Scientist: How does a small helical binder cover a surface where oily patches sit among charged side chains? It has to bury the former without stranding the latter. The target is a HEAT repeat domain-containing protein from Tsukamurella, possibly one domain of it.

The target sequence is: MNQFPNVPDWHTHEYAIWALGEEARQTLTTAPSLRGDLEIYHRIAQLTANRAAGRGRQSWVMLFGYVACAPFAPAIAELLDDADVAGHAIRALTGTRVPDHVDRVRPLLDDDAAWIRRAARRYLGRYESATG

The starting 88-residue minibinder is: MKKSEEERLEIIIALLEQLLIIVENGDDEAAKFAAAILAFLENQRDEFRKEVFKEFFKLYKELSDDFDPPEIYSLAVKKVRKERKEKK

The two are predicted to dock like this:
């Protein structure tokens, strides 16, 4: 009998992966010209696609939330089906300013998590055309 | 320096790549390597960032249905900064 909302149990490797992503974010803060670097971000995109990394990928997905990362928006959109990172993927897509993924975001208006529904409404409110 | 930060980023990515290879080989080895990574990061972090991580996971446990994780992280940063100012 579970009396609390489940905060998902994180494996030690998920926490370590998440922590590495925060270090990457801080490194990129001091070297912003590396944001969207194709060689670096190709490796990051491959890592975010690896489901074995679980929720640890959340910090890494956020690294794509810049206009310079627009070439990677299709890779981030593929994460919208992954409950571990779907909300982070919406946040990153919004930051790329790529408007092309409205149809893939729209089903998340019905997500169980309130914050994911809000993130979907934010993306759609910014990029959805009236004729969709 | 940009070159120093590029080298640091390379180390961070390489550690993740290696950890993911180990994850496919078994939970015990992954936990050991993850612990080593966390110890390495602890030696790199200042006390502010350590406090933010602790606050984030506390808040995430309480707020994850209502706020997205980046919002919770921002709240953690603000809370730690406010607490440090009040100690002055």
């Amino acid at each position: 009998m579970n009396q609390f909302p489940n905060v998902p149990d994180w494996h030690t490797h998920e926490y370590a992966i998440w922590a590495l992503g925060e270090e990457a974010r801080q490194t990129l803060t001091t070297a912003p010209s590396l944001r969207g670097d194709l060689e670096i971000y190709h490796r990051i995109a491959q890592l975010t696609a690896n489901r074995a990394a679980g929720r640890g990928r959340q910090s890494w997905v956020m690294l794509f939330g810049y206009v310079a990362c627009a070439p990677f928006a299709p890779a981030i959109a593929e994460l919208l089906d992954d409950a571990d990172v779907a909300g982070h993927a919406i946040r990153a897509l919004t930051g790329t300013r790529v408007p092309d993924h409205v149809d893939r975001v729209r089903p998340l208006l019905d997500d169980d998590a309130a914050w994911i529904r809000r993130a979907a409404r934010r993306y759609l409110g910014r990029y959805e055309s009236a004729t969709g | 320096m940009k070159k120093s930060e590029e080298e640091r980023l390379e180390i961070i990515i390489a550690l993740l790549e290696q950890l993911l290879i180990i994850v496919e080989n078994g939970d015990d080895e992954a936990a050991k390597f993850a612990a080593a990574i966390l110890a390495f990061l602890e030696n790199q972090r200042d006390e502010f960032r350590k406090e933010v991580f602790k606050e984030f996971f506390k808040l995430y446990k309480e707020l994850s249905d209502d706020f997205d994780p980046p919002e919770i992280y921002s709240l953690a940063v603000k809370k730690v900064r406010k607490e440090r100012k009040e100690k002055k």

Colleague: Structures and outcomes here are computed, so each verdict reflects a model's prediction rather than an experiment. Swaps are in the binder, and each mutant is compared with the current lead, initially the starting design.

Scientist: What does F57Q+Y73A do?

Colleague: Predicted affinity holds steady. Gln57 gives up the target's Trp18 but hydrogen-bonds to its Tyr15, while Ala73 lets go of target Arg25. The new bond may offset the lost packing. The starting design stays.

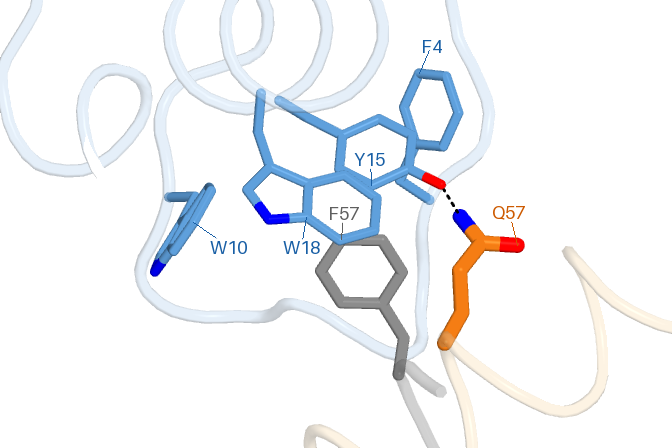
F57Q near target Tyr15 and Trp18, with the old side chain gray, the new one orange and target residues blue. Throughout, dashed lines are the polar contacts of just the one model drawn; the discussion ignores those that don't recur across predictions.

Scientist: And E10D+L19Q+D68E?

Colleague: A large predicted loss. The shorter Asp10 drops the salt bridge to target Arg43, and polar Gln19 leaves target His13. Glu68 bridges the target's Arg91 and Arg122 but loses Trp115. The whole pose shifts, making blame hard to assign.

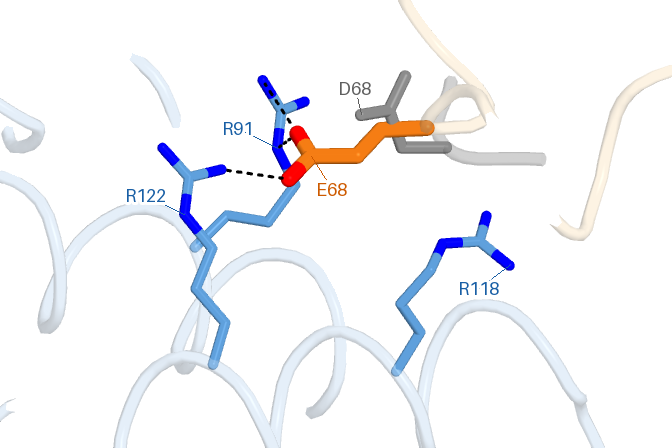
D68E near target Arg91, Arg118 and Arg122, with the old binder overlaid on the new pose.

Scientist: What about I37R+L41I+R49N?

Colleague: That is predicted to destabilize the complex. Binder Ile37 and Leu41 cover the target's Ala16, Ala19 and Leu20, and binder Arg49 pairs with its Glu23. None of the replacements keeps a steady contact, so nonpolar and charged interactions disappear together.

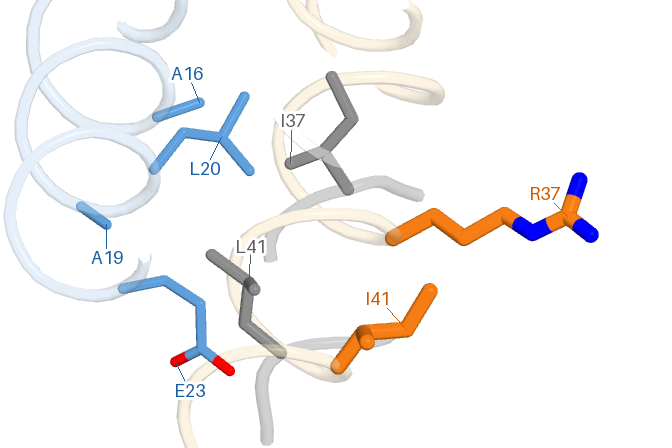
L41I and I37R beside target Ala16, Ala19, Leu20 and Glu23.

Scientist: How does K61R+D68E+P69M fare?

Colleague: About the same, by the model. Arg61 reaches target Pro8, and Met69 trades the target's His88 and Trp115 for Trp18. Glu68 keeps the salt bridge to target Arg91, suggesting that either acid can serve there.

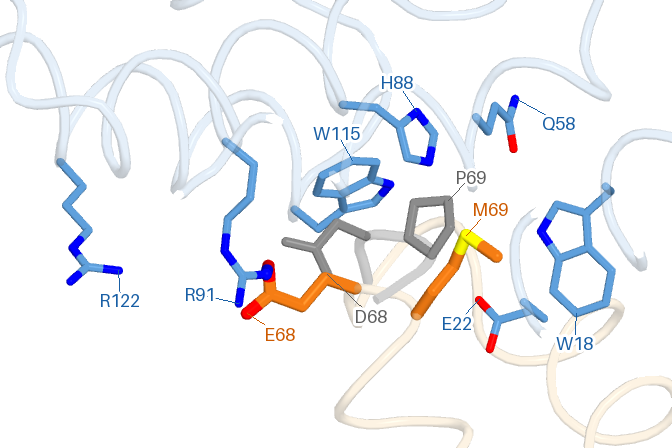
D68E and P69M among target Trp18, His88, Arg91 and Trp115.

Scientist: What happens with I13F+A31K?

Colleague: Predicted affinity rises. On the binder's first helix, Phe13 retains isoleucine's contacts with target Arg43, Ile44 and Trp60 and adds Ile40. On the second, Lys31 rests against target Thr12, which alanine only grazes. The ring plausibly fills its pocket better, though either swap could be responsible. This becomes the current lead.

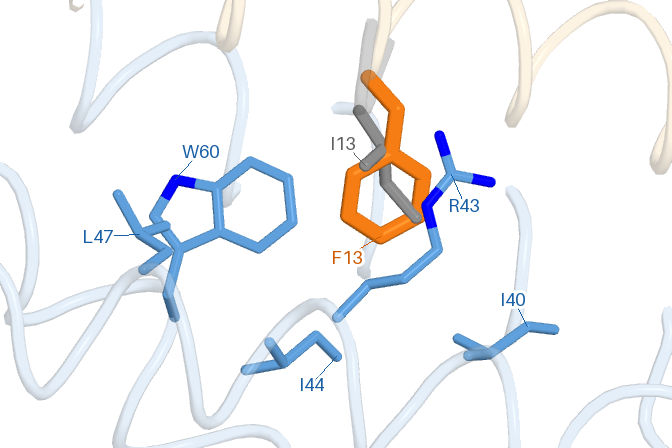
I13F among target Ile40, Arg43, Ile44 and Trp60.

Scientist: On that background, E6R+L9M+D65N?

Colleague: No real change is predicted. Arg6 adds a salt bridge to target Asp37, and Met9 exchanges target Ile40 for Thr27 and Leu28. Asn65 keeps a backbone bond to target Ala114 but loses the one to Trp115. These trades may cancel, and the lead stays.

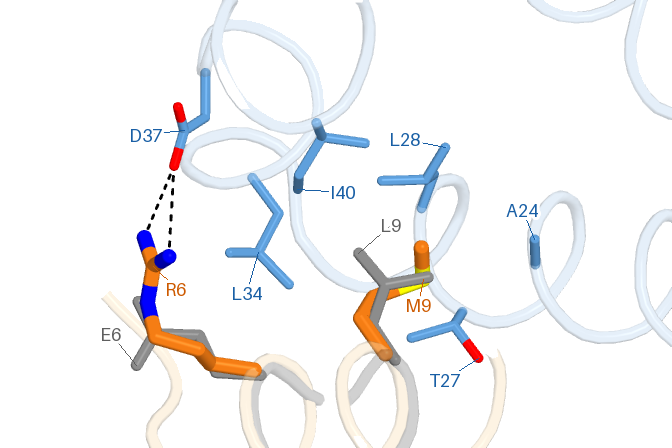
L9M and E6R near target Ala24, Thr27, Leu28, Asp37 and Ile40.

Scientist: And F13H+K54V+F57Q?

Colleague: Much less likely to bind, by the model. His13 hydrogen-bonds to target Asp37 and Arg43 but abandons Ile44 and Trp60. Gln57 leaves the target's Tyr15 and Trp18, while position 54 makes no lasting contact either way. Since an earlier mutant tolerates F57Q, I suspect the polar ring at 13.

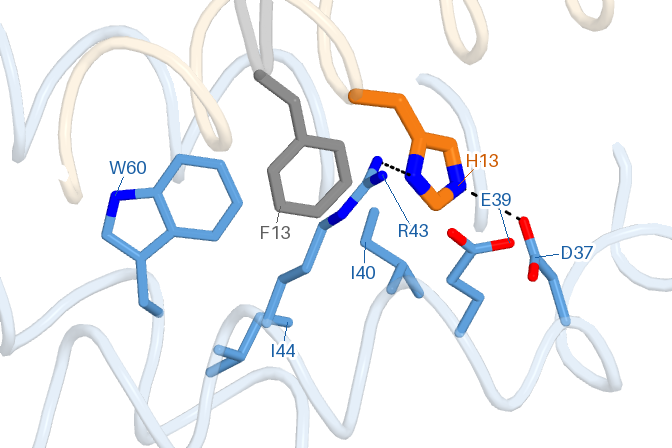
F13H near target Asp37, Arg43, Ile44 and Trp60.

Scientist: What comes of R8K+D65T?

Colleague: Predicted affinity is essentially unchanged. Lys8 loses arginine's salt bridge to target Glu23 and hydrogen bond to Thr27, so those look dispensable here. Thr65 preserves the bonds to target Ala114 and Trp115, which run through the backbone and need no particular side chain.

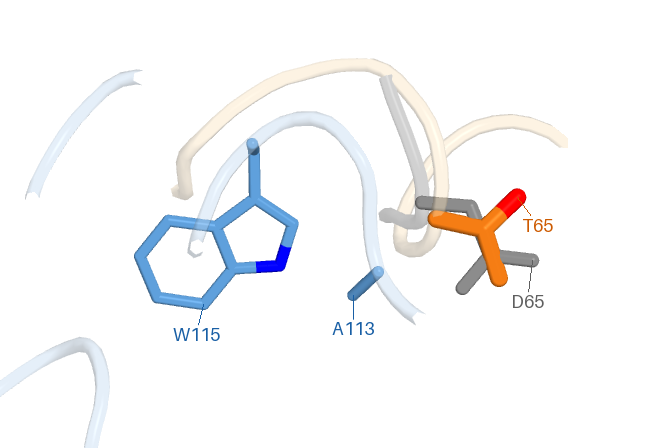
D65T beside target Ala113 and Trp115.

Scientist: How about F56I+P70Y+K78E?

Colleague: This mutant is predicted to stabilize the complex. Tyr70, on the binder's fourth helix, keeps proline's contact with target Met62 and exchanges Arg91 for Arg25. Ile56 only brushes target Trp18, which phenylalanine lies against, and position 78 stays off the interface. Tyrosine's broad face is a plausible cause, though nothing isolates it. All three swaps join the current lead.

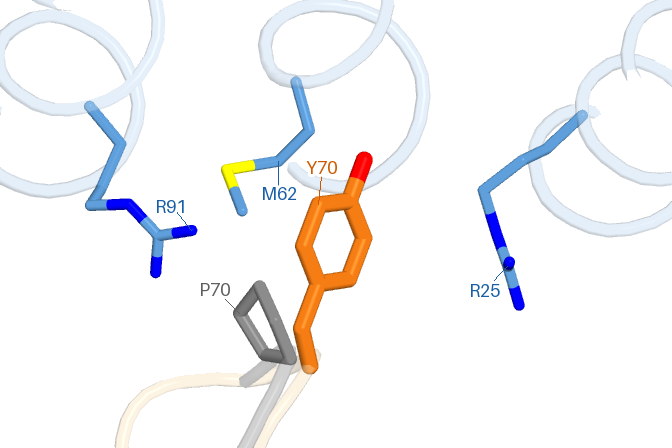
P70Y among target Arg25, Met62 and Arg91.

Scientist: From there, L9D+D68V+Y70E?

Colleague: Predicted affinity falls sharply. Asp9 loses leucine's contacts with target Ala24 and Ile40, Val68 cannot form the salt bridge to target Arg91, and Glu70 hardly reaches target Arg25 or Met62. Putting charges where nonpolar surface is buried is probably costly.

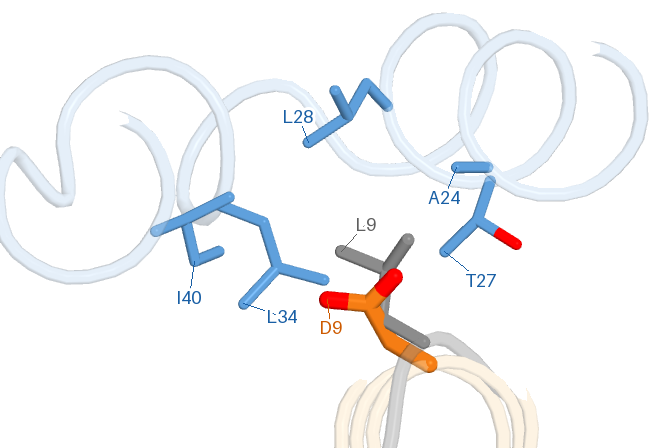
L9D near target Ala24, Thr27 and Ile40.

Scientist: What does E5Y+D68Y give?

Colleague: A predicted loss. Tyr5 adds a contact with target Thr30 and Tyr68 with target His88, but the salt bridge to its Arg91 goes. Elsewhere, binder Phe57 slips off target Trp18. The extra ring contacts apparently do not compensate.

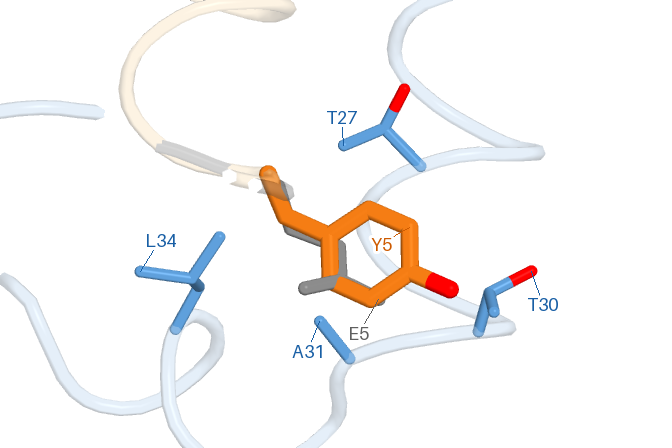
E5Y beside target Thr27, Thr30 and Ala31.

Scientist: And L16M+V23A+L41M?

Colleague: The model makes it less likely to bind. Met16 still meets target Ile17, Leu47 and Trp60, Ala23 still meets target His13, and Met41 loses only target Glu23. Such similar contacts explain little, though flexible methionines and a smaller alanine may fit less snugly.

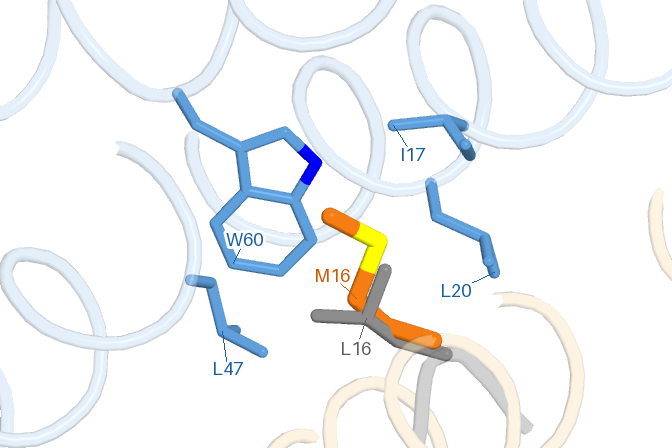
L16M among target Ile17, Leu20, Leu47 and Trp60.

Scientist: What about R8S+I37W+L41Y?

Colleague: It is predicted to destabilize the complex severely. Trp37 loses the target's Ala16 and Leu20, Tyr41 retains only Leu20, and Ser8 gives up the bridge to target Glu23. Lysine at 8 loses that bridge without apparent harm, so I suspect the big rings sit poorly against this target helix.

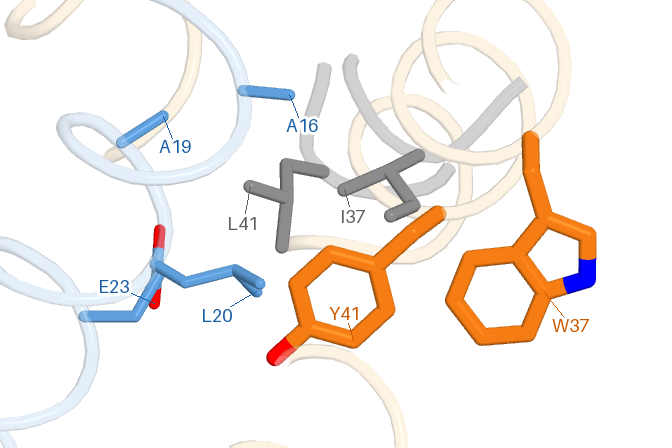
L41Y and I37W beside target Ala16, Ala19, Leu20 and Glu23.

Scientist: How does A34M+I37L do?

Colleague: The predicted loss is large. Met34 touches target Thr12 and His13, as alanine does, while Leu37 keeps target Leu20 but loses Ala16. Binder Leu19 also leaves target His13. Methionine's bulk or leucine's different branching may disturb a close fit between helices.

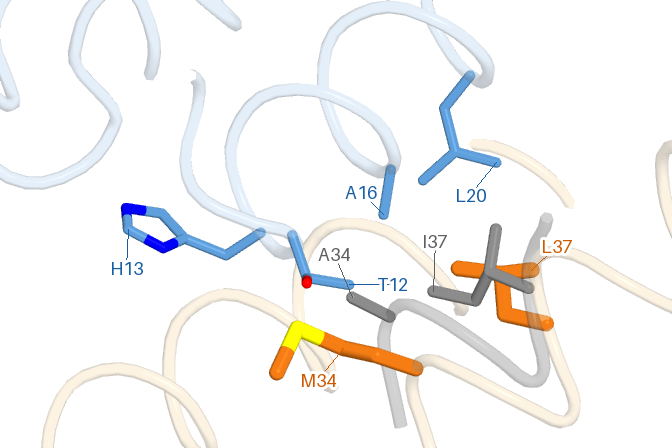
A34M and I37L against target Thr12, His13, Ala16 and Leu20.

Scientist: And L16I+I37N+L38K?

Colleague: Far less likely to bind, according to the model. Ile16 keeps leucine's partners and adds target Leu20. Asn37, however, loses the target's Ala16 and Leu20, and Lys38 its Phe4, Tyr15 and Ala16. These polar side chains probably leave the oily patch poorly covered.

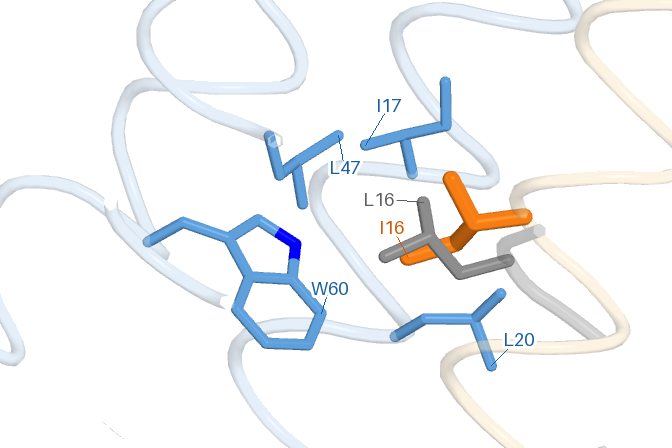
L16I among target Ile17, Leu20, Leu47 and Trp60.

Scientist: What happens with E42R+F53I?

Colleague: Predicted affinity drops. Position 42 has no stable target contact before or after. Binder Phe53 lies against target Trp18 and Glu22, whereas Ile53 merely skims the tryptophan. Lost aromatic packing is the likelier cause.

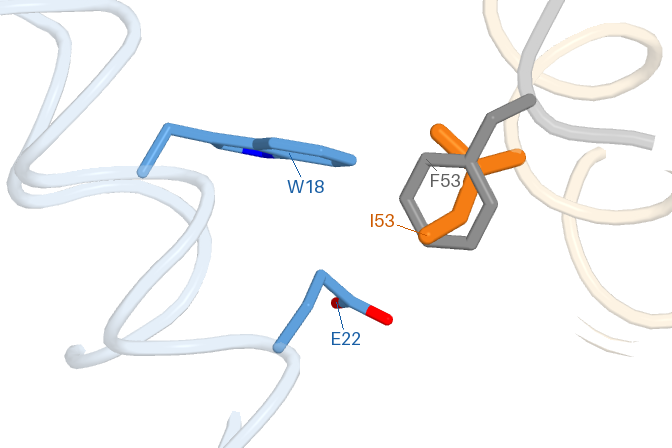
F53I beside target Trp18 and Glu22.

Scientist: And A35P+I37F?

Colleague: A steep predicted loss. Pro35 settles against target Thr12, but binder Lys31 loses that contact, and Phe37 keeps target Ala16 while losing Leu20. Proline may strain the second helix, and the ring may not fit where isoleucine does.

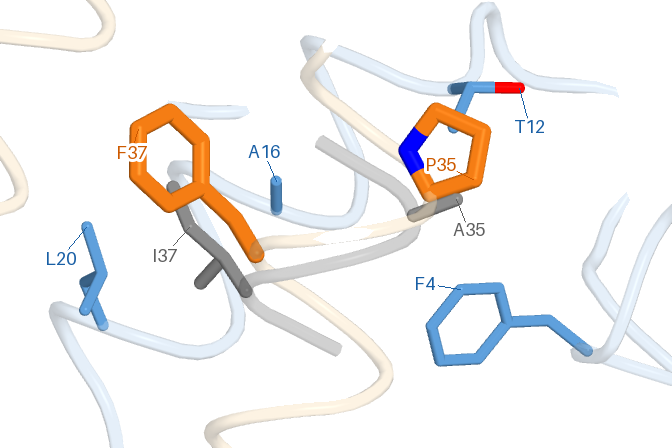
I37F and A35P near target Phe4, Thr12, Ala16 and Leu20.

Scientist: Which design comes out best?

Colleague: The one carrying I13F+A31K+F56I+P70Y+K78E. It shows a large predicted gain over the start, and its modelled interface is confident.

Its sequence is: MKKSEEERLEIIFALLEQLLIIVENGDDEAKKFAAAILAFLENQRDEFRKEVFKEIFKLYKELSDDFDPYEIYSLAVEKVRKERKEKK

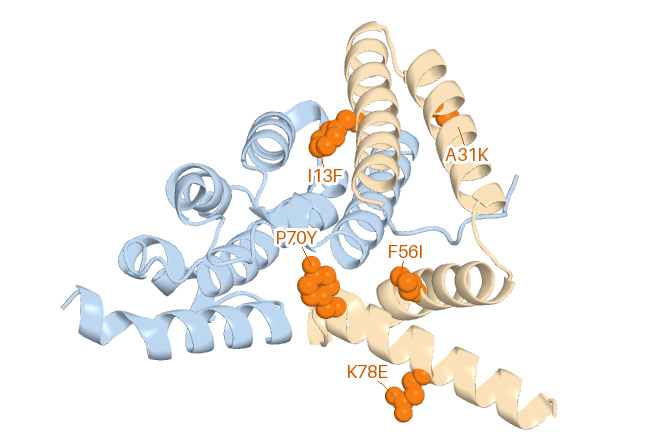
The final complex, with the target pale blue, the binder pale orange and side chains that differ from the start as orange spheres.

Scientist: So what does this target want from a binder?

Colleague: The predictions favor a closely fitted nonpolar core, though grouped swaps make each position's role an inference. On the binder's first helix, that means Phe13 and Leu16 against the target's Trp60, with leucine or methionine at 9. On the second, it means small Ala34 and aliphatic Ile37, Leu38 and Leu41 along the target helix from Thr12 to Glu23. Every mutant replacing Ile37 or Leu41 is predicted to bind less well, even with similar side chains.

Farther along, the model favors binder Phe53 on target Trp18, Tyr70 on target Arg25 and Met62, and an acid at 68 facing target Arg91. The best design also pairs its Glu10 and Glu17 with target Arg43. Binder position 65 looks permissive, probably because it bonds through the backbone. Avoid polar or charged side chains in the core, and large rings or proline along the second helix's contact face.